Mutational analysis of a nanobody designed against RusA

The target is the crossover junction endodeoxyribonuclease RusA from Oceanospirillales.

Target sequence: MIEFSIPFPPSVNNITAVAKGRKIMSKRGRQFKKDAVAAIKPQYRGPVQTGRLALRLTLYPPCRRKRDIDNYSKGVLDAITAANVWADDELVDDIRVIRGPVVKGGACFVEISKFEGMS

Starting nanobody, numbered sequentially along the chain: QVQLVESGGGMVQPGGSLRLSCAASGFLVEYRFMAWVRRAPGKGPEWVSTIIPMVDYAYYADSVKGRFTISRDNAKNTLYLQMNSLKPEDTALYYCARPSGPRDLTSVEGIGYWGQGTQVTVSS

This is the structural model for those sequences.
């Protein structure tokens, strides 16, 4: 079981921007990736995972604003990949996203395990 | 290996104060949910407080709210419980605890690691 905390992620709608008619990573998306990678490094120094994986995210929103929790996983997956915790997010066969209570400042707790399900 | 070592317990008169410490090793307290739990004579374990990773936010049992403060010093990898306005009912063995995950943050059910405990006795 691999476990670590990262900052609260931006929604998928806020990790890209349009420049010159093309989608690029937004400033918010770039800043989150940088901050999440910096948080992961002191928490995980194990090998790059290459097997099939299960992922559980617990989101602690920073305020009571309504949020569709399925919009908050993409930035996290990108940051985990950038931190070299796993070889590729394609390795994730099972994902669960859980809404936690509101926490001033926001947080996200990540749990990664072997996928033990299907063949 | 995960270890949690409590200290700072003792005997104190009602209305007094104590600060408990918990030295952690094998993980970083900054990035984990951390909790205090107590066991009073004749009672089962009672959840006292939980601090959220990365942020300065905490939950407290109603019986201690406004009197107790959970905190951490990330540089020392140490968790604290500042206990003020102590009452005889606060007499217990106090445990530093690390929940196994983000579930059951206000109960003892989700705790994966326990310290040995430090005794607090509040009496005249």
């Amino acid at each position: 079981m691999i476990e670590f905390s990262i900052p609260f992620p931006p929604s998928v709608n806020n990790i890209t921007a349009v420049a010159k008619g093309r989608k690029i990573m937004s400033k918010r998306g770039r800043q989150f990736k940088k901050d999440a990678v910096a948080a992961i490094k002191p928490q995980y120094r194990g090998p790059v995972q290459t097997g099939r994986l299960a992922l559980r995210l617990t989101l602690y929103p920073p305020c009571r604003r309504k949020r569709d929790i399925d919009n908050y996983s993409k930035g996290v997956l990108d940051a985990i990949t950038a931190a070299n915790v796993w070889a590729d997010d394609e390795l994730v066969d099972d994902i669960r996203v859980i809404r936690g209570p509101v926490v001033k400042g926001g947080a996200c707790f990540v749990e990664i395990s072997k996928f033990e399900g299907m063949s | 290996q995960v270890q949690l070592v409590e200290s700072g317990g003792g005997m104190v008169q009602p209305g007094g104060s104590l600060r408990l410490s918990c030295a952690a090793s094998g993980f970083l307290v900054e990035y984990r949910f951390m909790a205090w739990v107590r066991r009073a004579p004749g009672k089962g374990p009672e959840w006292v407080s939980t601090i959220i990773p990365m942020v300065d936010y905490a939950y407290y049992a109603d019986s201690v709210k406004g009197r107790f403060t959970i905190s951490r010093d990330n540089a020392k990898n140490t968790l604290y419980l500042q206990m003020n306005s102590l009452k005889p009912e606060d007499t217990a063995l106090y445990y530093c605890a690390r929940p196994s995950g983000p579930r059951d943050l206000t109960s003892v059910e989700g705790i994966g690691y326990w310290g040995q405990g430090t005794q607090v006795t509040v009496s005249s």

All structures and effects on binding below are computed rather than measured, and reflect how a structure prediction model judges the interface.

(1) F33M+P53D changes two residues of the starting nanobody, the first parent. In CDR1, F33 rests against target Y60 and F109, and in CDR2, P53 touches target S5. The pair is predicted to be very harmful. The mutant cannot be placed reliably on the target. Losing an aromatic ring or putting a charge beside the target strand could be responsible, but the two effects cannot be separated.

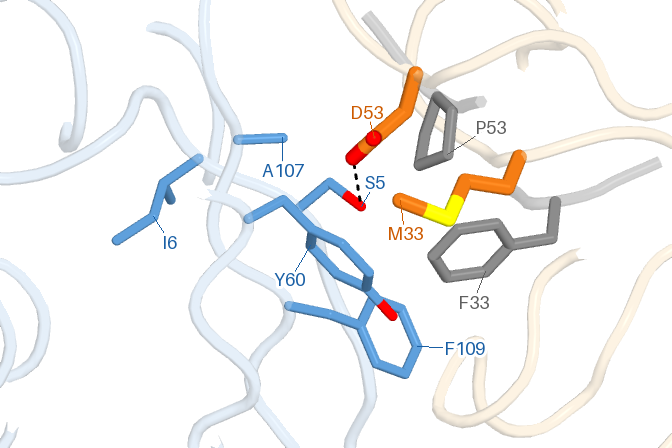
F33M+P53D near target S5, Y60 and F109, with old side chains in gray, new ones in orange and target residues in blue. These views use one predicted model apiece and draw its polar contacts as dashes; the text counts only contacts that most of the models share.

(2) R32K replaces a CDR1 arginine that lies against target E3 and F109 and forms a salt bridge with E3. Predicted binding is reduced. The lysine keeps the salt bridge and hydrogen-bonds to the E3 backbone, but loses both packing contacts, and binder I52, P53 and P102 each lose a contact too. Positive charge alone seems insufficient, perhaps because lysine lacks the broad, flat guanidinium group.

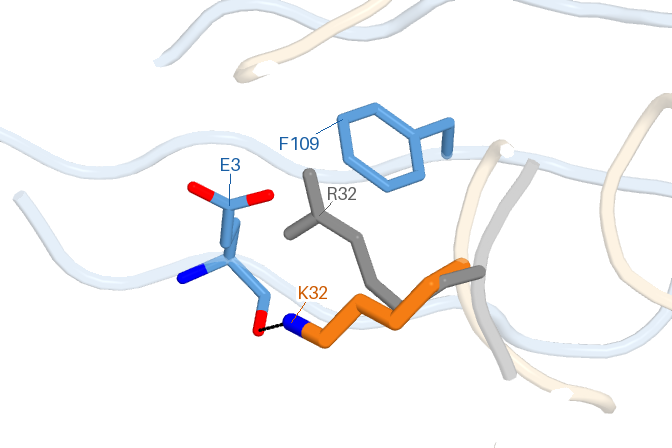
R32K with target E3 and F109.

(3) M54I+V55S alters CDR2, where M54 covers target S5, I6 and P7 and V55 meets target G105. Predicted binding is essentially unchanged, and the parent is kept. I54 still reaches S5 and I6, while S55 only grazes target K104. Binder L105 gains target P101 as binder P102 leaves target Y60. The contacts with P7 and G105 may be dispensable, or their loss may be offset.

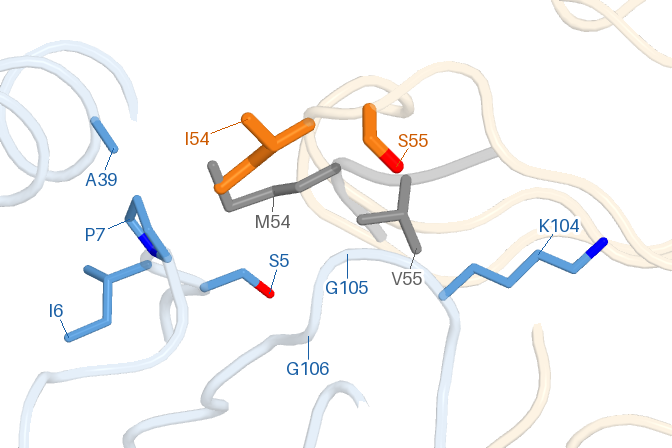
M54I+V55S with target S5, I6, P7, K104 and G105.

(4) S100T adds a methyl group to a CDR3 serine that scarcely reaches target E3. The mutation is predicted to be harmless but brings no gain, and is not retained. The threonine is just as peripheral, which probably explains the result. Contacts of binder I52 with target V103 and binder P102 with target Y60 disappear without evident cost.

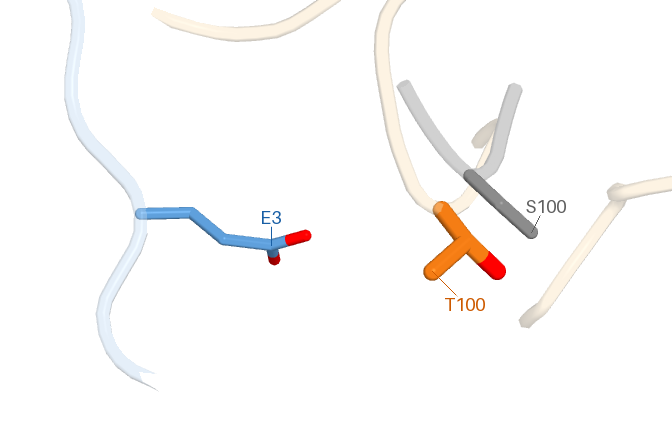
S100T with target E3.

(5) Y31T replaces a CDR1 tyrosine that makes a backbone hydrogen bond to target S5 and lies against S5 and the target helix residues A39, P42 and Q43. It is expected to hurt. The threonine preserves the hydrogen bond but packs only against Q43. Binder L28 also loses target P42, and binder M54 loses target I6 and P7. The large ring probably fills a space between strand and helix that threonine cannot span.

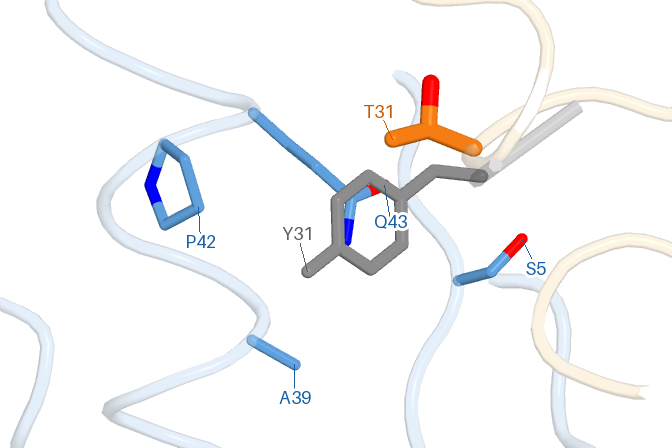
Y31T with target S5, A39, P42 and Q43.

(6) S100L puts a larger, hydrophobic side chain in place of the CDR3 serine at the fringe of target E3. Predicted binding is about the same, so the parent stands. Leucine also makes only glancing contact, and the remaining contacts are unaltered. Together with S100T, this suggests that the position contributes little.

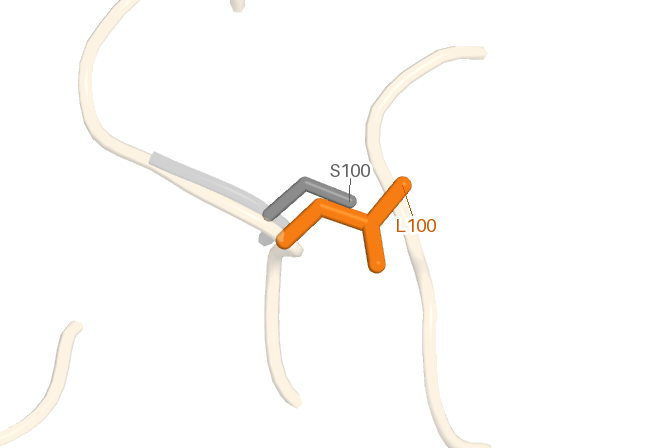
S100L, with no target residue near enough to be drawn.

(7) L28V+Y31Q changes both CDR1 residues that touch target P42, with Y31 also contacting S5, A39 and Q43. Predicted binding is sharply reduced. No dependable binding arrangement emerges. Loss of the tyrosine ring is a plausible cause given mutant 5, although shortening L28 may contribute.

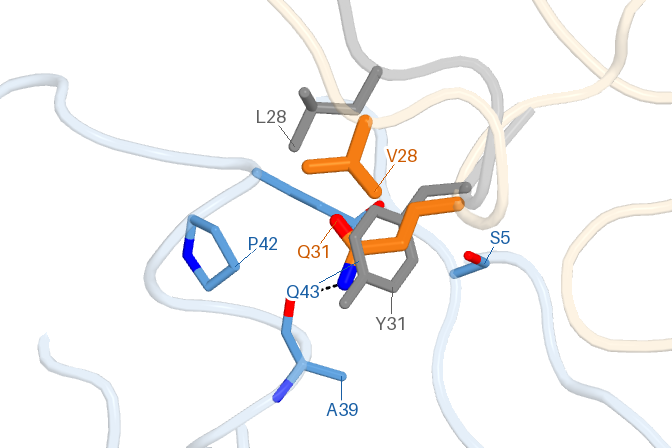
L28V+Y31Q with target S5, A39, P42 and Q43.

(8) Y31V+R103K replaces the same helix-facing tyrosine and a CDR3 arginine that forms a salt bridge with target E111 while lying against the like-charged target R56. The combination is expected to hurt severely. The modelled complex is too uncertain for contacts to be assigned. Valine probably cannot cover the tyrosine's surface, and the share due to R103K is unknown.

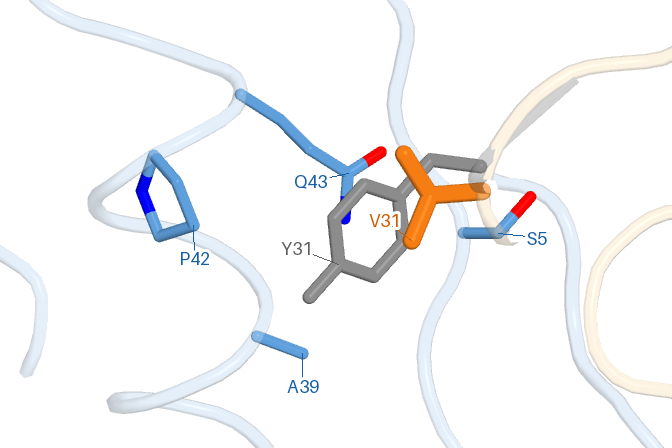
Y31V with target S5, A39, P42 and Q43.

(9) R32L removes the charge from the CDR1 position that pairs with target E3 and leans on target F109. It is predicted to be harmful. Leucine keeps F109 but gives up E3, and binder I52 and P102 lose target V103 and Y60, respectively. Taken with R32K, this suggests that arginine supplies a mix of charge and packing that neither substitute matches.

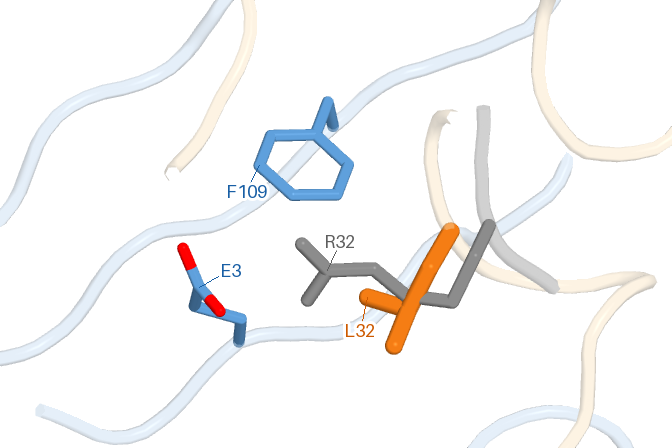
R32L with target E3 and F109.

(10) P53V+R98Y exchanges the CDR2 proline next to target S5 and a CDR3 arginine in marginal contact with target E3. Predicted binding is reduced. Neither new residue touches the target consistently. Binder L105 gains target P101, but the salt bridge from binder R103 to target E111 is lost, as are contacts of binder F33 with F109 and binder P102 with Y60. Either mutation might act indirectly by reshaping the loops.

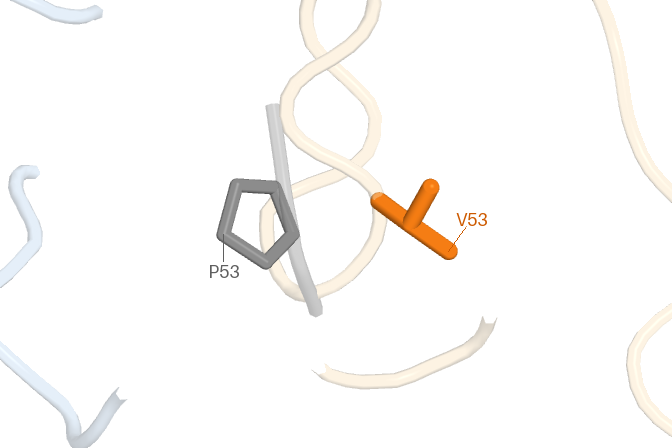
P53V, with the parent overlaid on the mutant's pose and no target residue close enough to show.

(11) Y31R+R103H substitutes the tyrosine between target S5 and the helix, along with the arginine beside target R56 and E111. The mutations are predicted to be strongly harmful. The nanobody finds no well-defined position on the target. Disrupted helix packing and a lost salt bridge are both possible, and this mutant does not distinguish them.

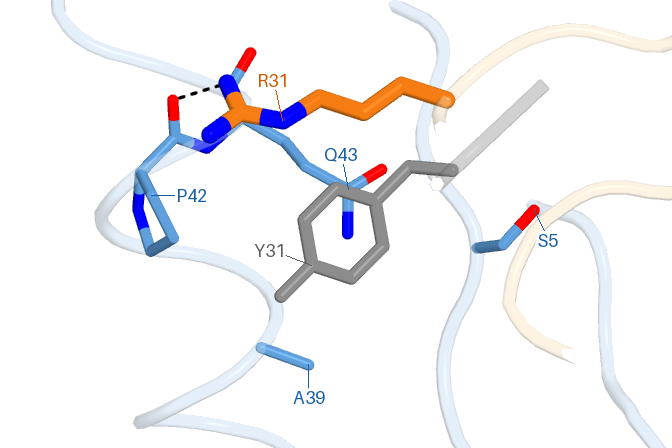
Y31R with target S5, A39, P42 and Q43.

(12) P53T+V55F changes the CDR2 residues that touch target S5 and G105, respectively. Predicted binding is greatly reduced. There is no trustworthy model of the new contacts. The loop may need the rigidity of proline, or phenylalanine may be too bulky beside the target loop. Mutants 1 and 10 fit the first idea, but each also carries a second mutation.

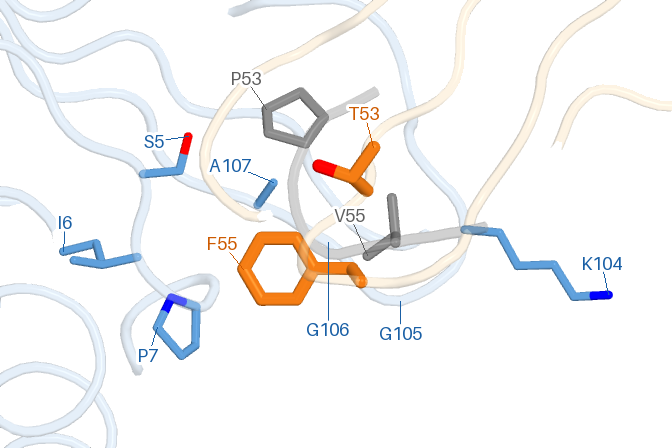
P53T+V55F with target S5 to P7 and K104 to A107.

(13) Y57D puts an acid in place of a CDR2 tyrosine that rests on target V103. It is predicted to be helpful, and this mutant becomes the parent. D57 lies against target K104 and forms a salt bridge with it. Binder I52 also reaches K104, binder Y59 hydrogen-bonds to its backbone, and binder F33 moves from target F109 to V103. Binder P53 and V55 lose their contacts with S5 and G105. The new charge pair probably draws the nanobody toward this target loop, outweighing those losses.

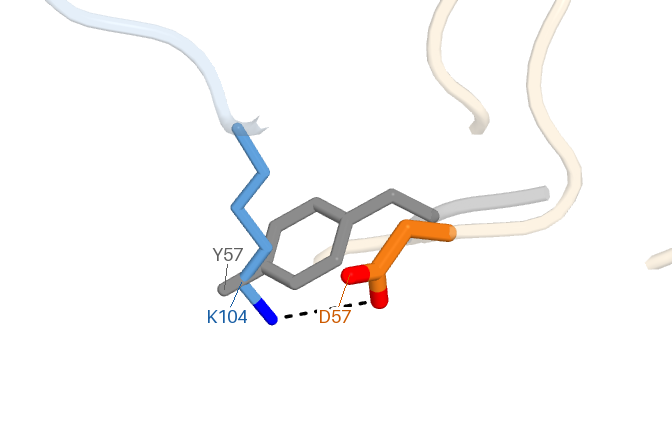
Y57D with target K104, the parent overlaid on the mutant's pose.

(14) R103D reverses the charge of a CDR3 residue that, in the new parent, only brushes target P101. Predicted binding is effectively unchanged, and the mutation is not carried forward. D103 forms a salt bridge with target R56 and the nanobody shifts. Binder F33, P53 and V55 regain their earlier contacts, while binder R32, F33 and I52 lose target F109, V103 and K104, respectively. The gains and losses appear to cancel.

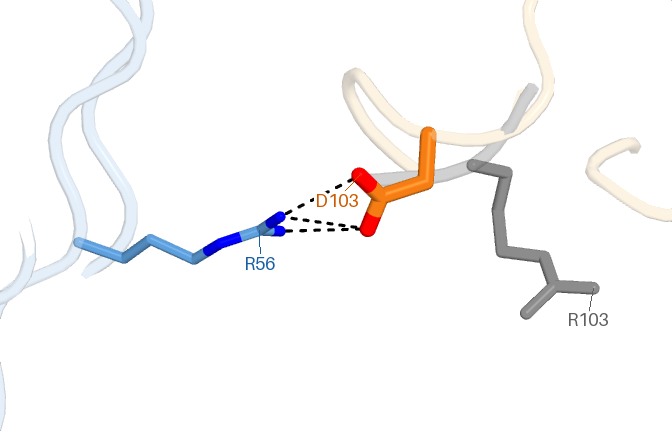
R103D with target R56, the parent overlaid on the mutant's pose.

(15) F33L removes the CDR1 ring that sits against target Y60 and V103 in the parent. It is expected to hurt. Leucine holds only Y60, and binder I52 loses target K104. Binder P53 returns to target S5, and binder R98 and S100 gain a salt bridge and a hydrogen bond with target E3. These additions apparently cannot make up for the wider aromatic surface.

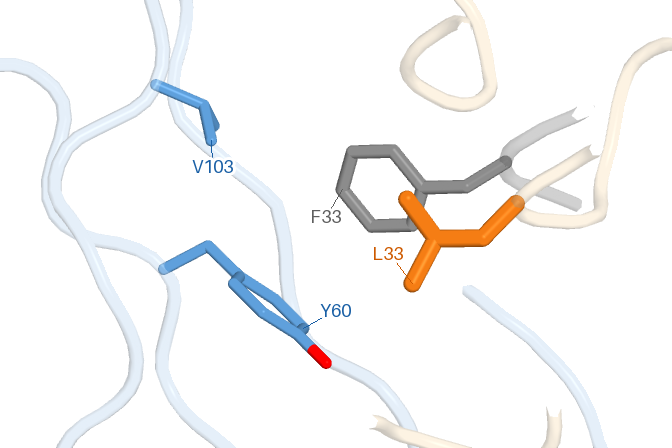
F33L with target Y60 and V103.

(16) I52F+D57T alters two CDR2 residues: I52, which contacts target V103 and K104, and D57, the salt-bridge partner of K104. Predicted binding is improved, and both mutations pass into the parent. The nanobody repositions, with F52 against target Y60 and V103 and T57 against V103. Binder F33 returns from V103 to F109, binder R32 moves its packing from F109 to E3, and binder P53 regains S5. The salt bridge and hydrogen bond to K104 are gone. Fuller hydrophobic packing may more than repay them, although neither mutation can be credited alone.

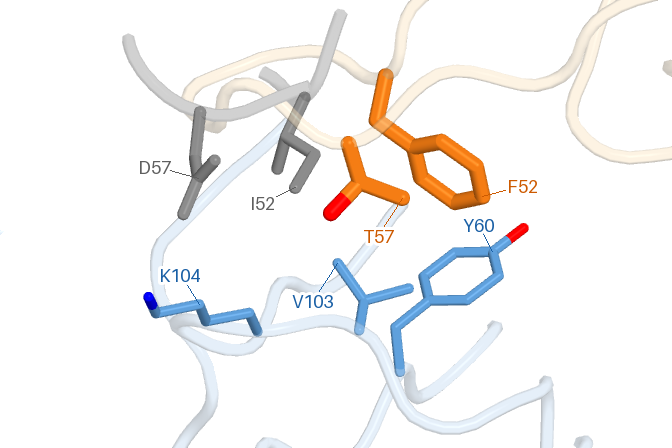
I52F+D57T with target Y60, V103 and K104.

(17) Y31R, now made alone, replaces the tyrosine that touches target A39 and Q43 in this parent and makes a backbone hydrogen bond to target S5. It is predicted to be highly harmful. The arginine merely skims Q43, the hydrogen bond is lost and the nanobody moves. Binder L28, R32 and M54 lose packing against target P42, E3 and S5, while binder F52, P53 and M54 pick up target A107, F109 and Q43. A flexible, charged side chain seems unable to anchor CDR1 as the ring does.

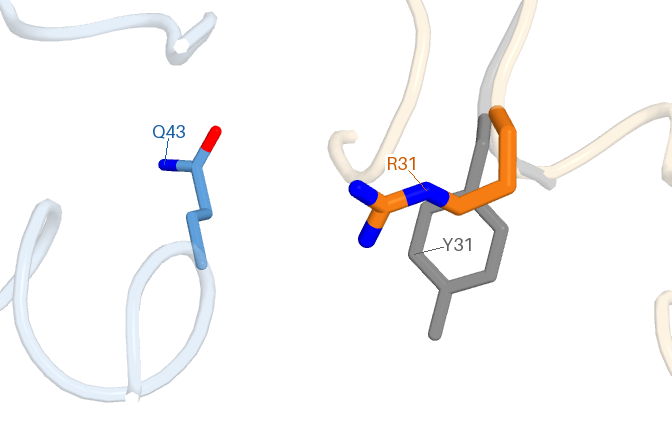
Y31R with target Q43, the parent overlaid on the mutant's pose.

The best design overall is mutant 16, which differs from the start by I52F+Y57T. Its predicted binding is much improved over the starting nanobody, and its interface is modelled with confidence.

Final sequence: QVQLVESGGGMVQPGGSLRLSCAASGFLVEYRFMAWVRRAPGKGPEWVSTIFPMVDTAYYADSVKGRFTISRDNAKNTLYLQMNSLKPEDTALYYCARPSGPRDLTSVEGIGYWGQGTQVTVSS

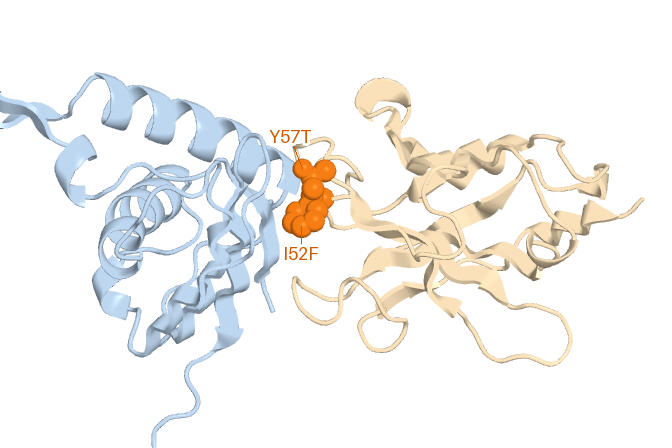
The final complex, with the target in pale blue, the nanobody in pale orange and side chains that differ from the start as orange spheres.

The predictions favor a binder that covers the target's strands with aromatic and hydrophobic side chains and holds the flanking helix and loop. In CDR1 they favor tyrosine at 31, against the helix and backbone-bonded to target S5, arginine at 32 for target E3, and phenylalanine at 33 for target Y60 and F109. In CDR2, the preferred combination is phenylalanine at 52 with threonine at 57, covering target Y60 and V103. With isoleucine at 52, an aspartate at 57 paired with target K104 gives a smaller predicted gain.

Binder L28, P53, M54, V55, P102 and R103 complete the modelled interface. Threonine or leucine at 100, M54I+V55S and R103D are tolerated without benefit, so an added salt bridge does not by itself ensure a gain. The predictions argue against smaller or charged residues at 31, lysine or leucine at 32, and leucine at 33. They also favor keeping proline at 53, although that evidence comes only from double mutants.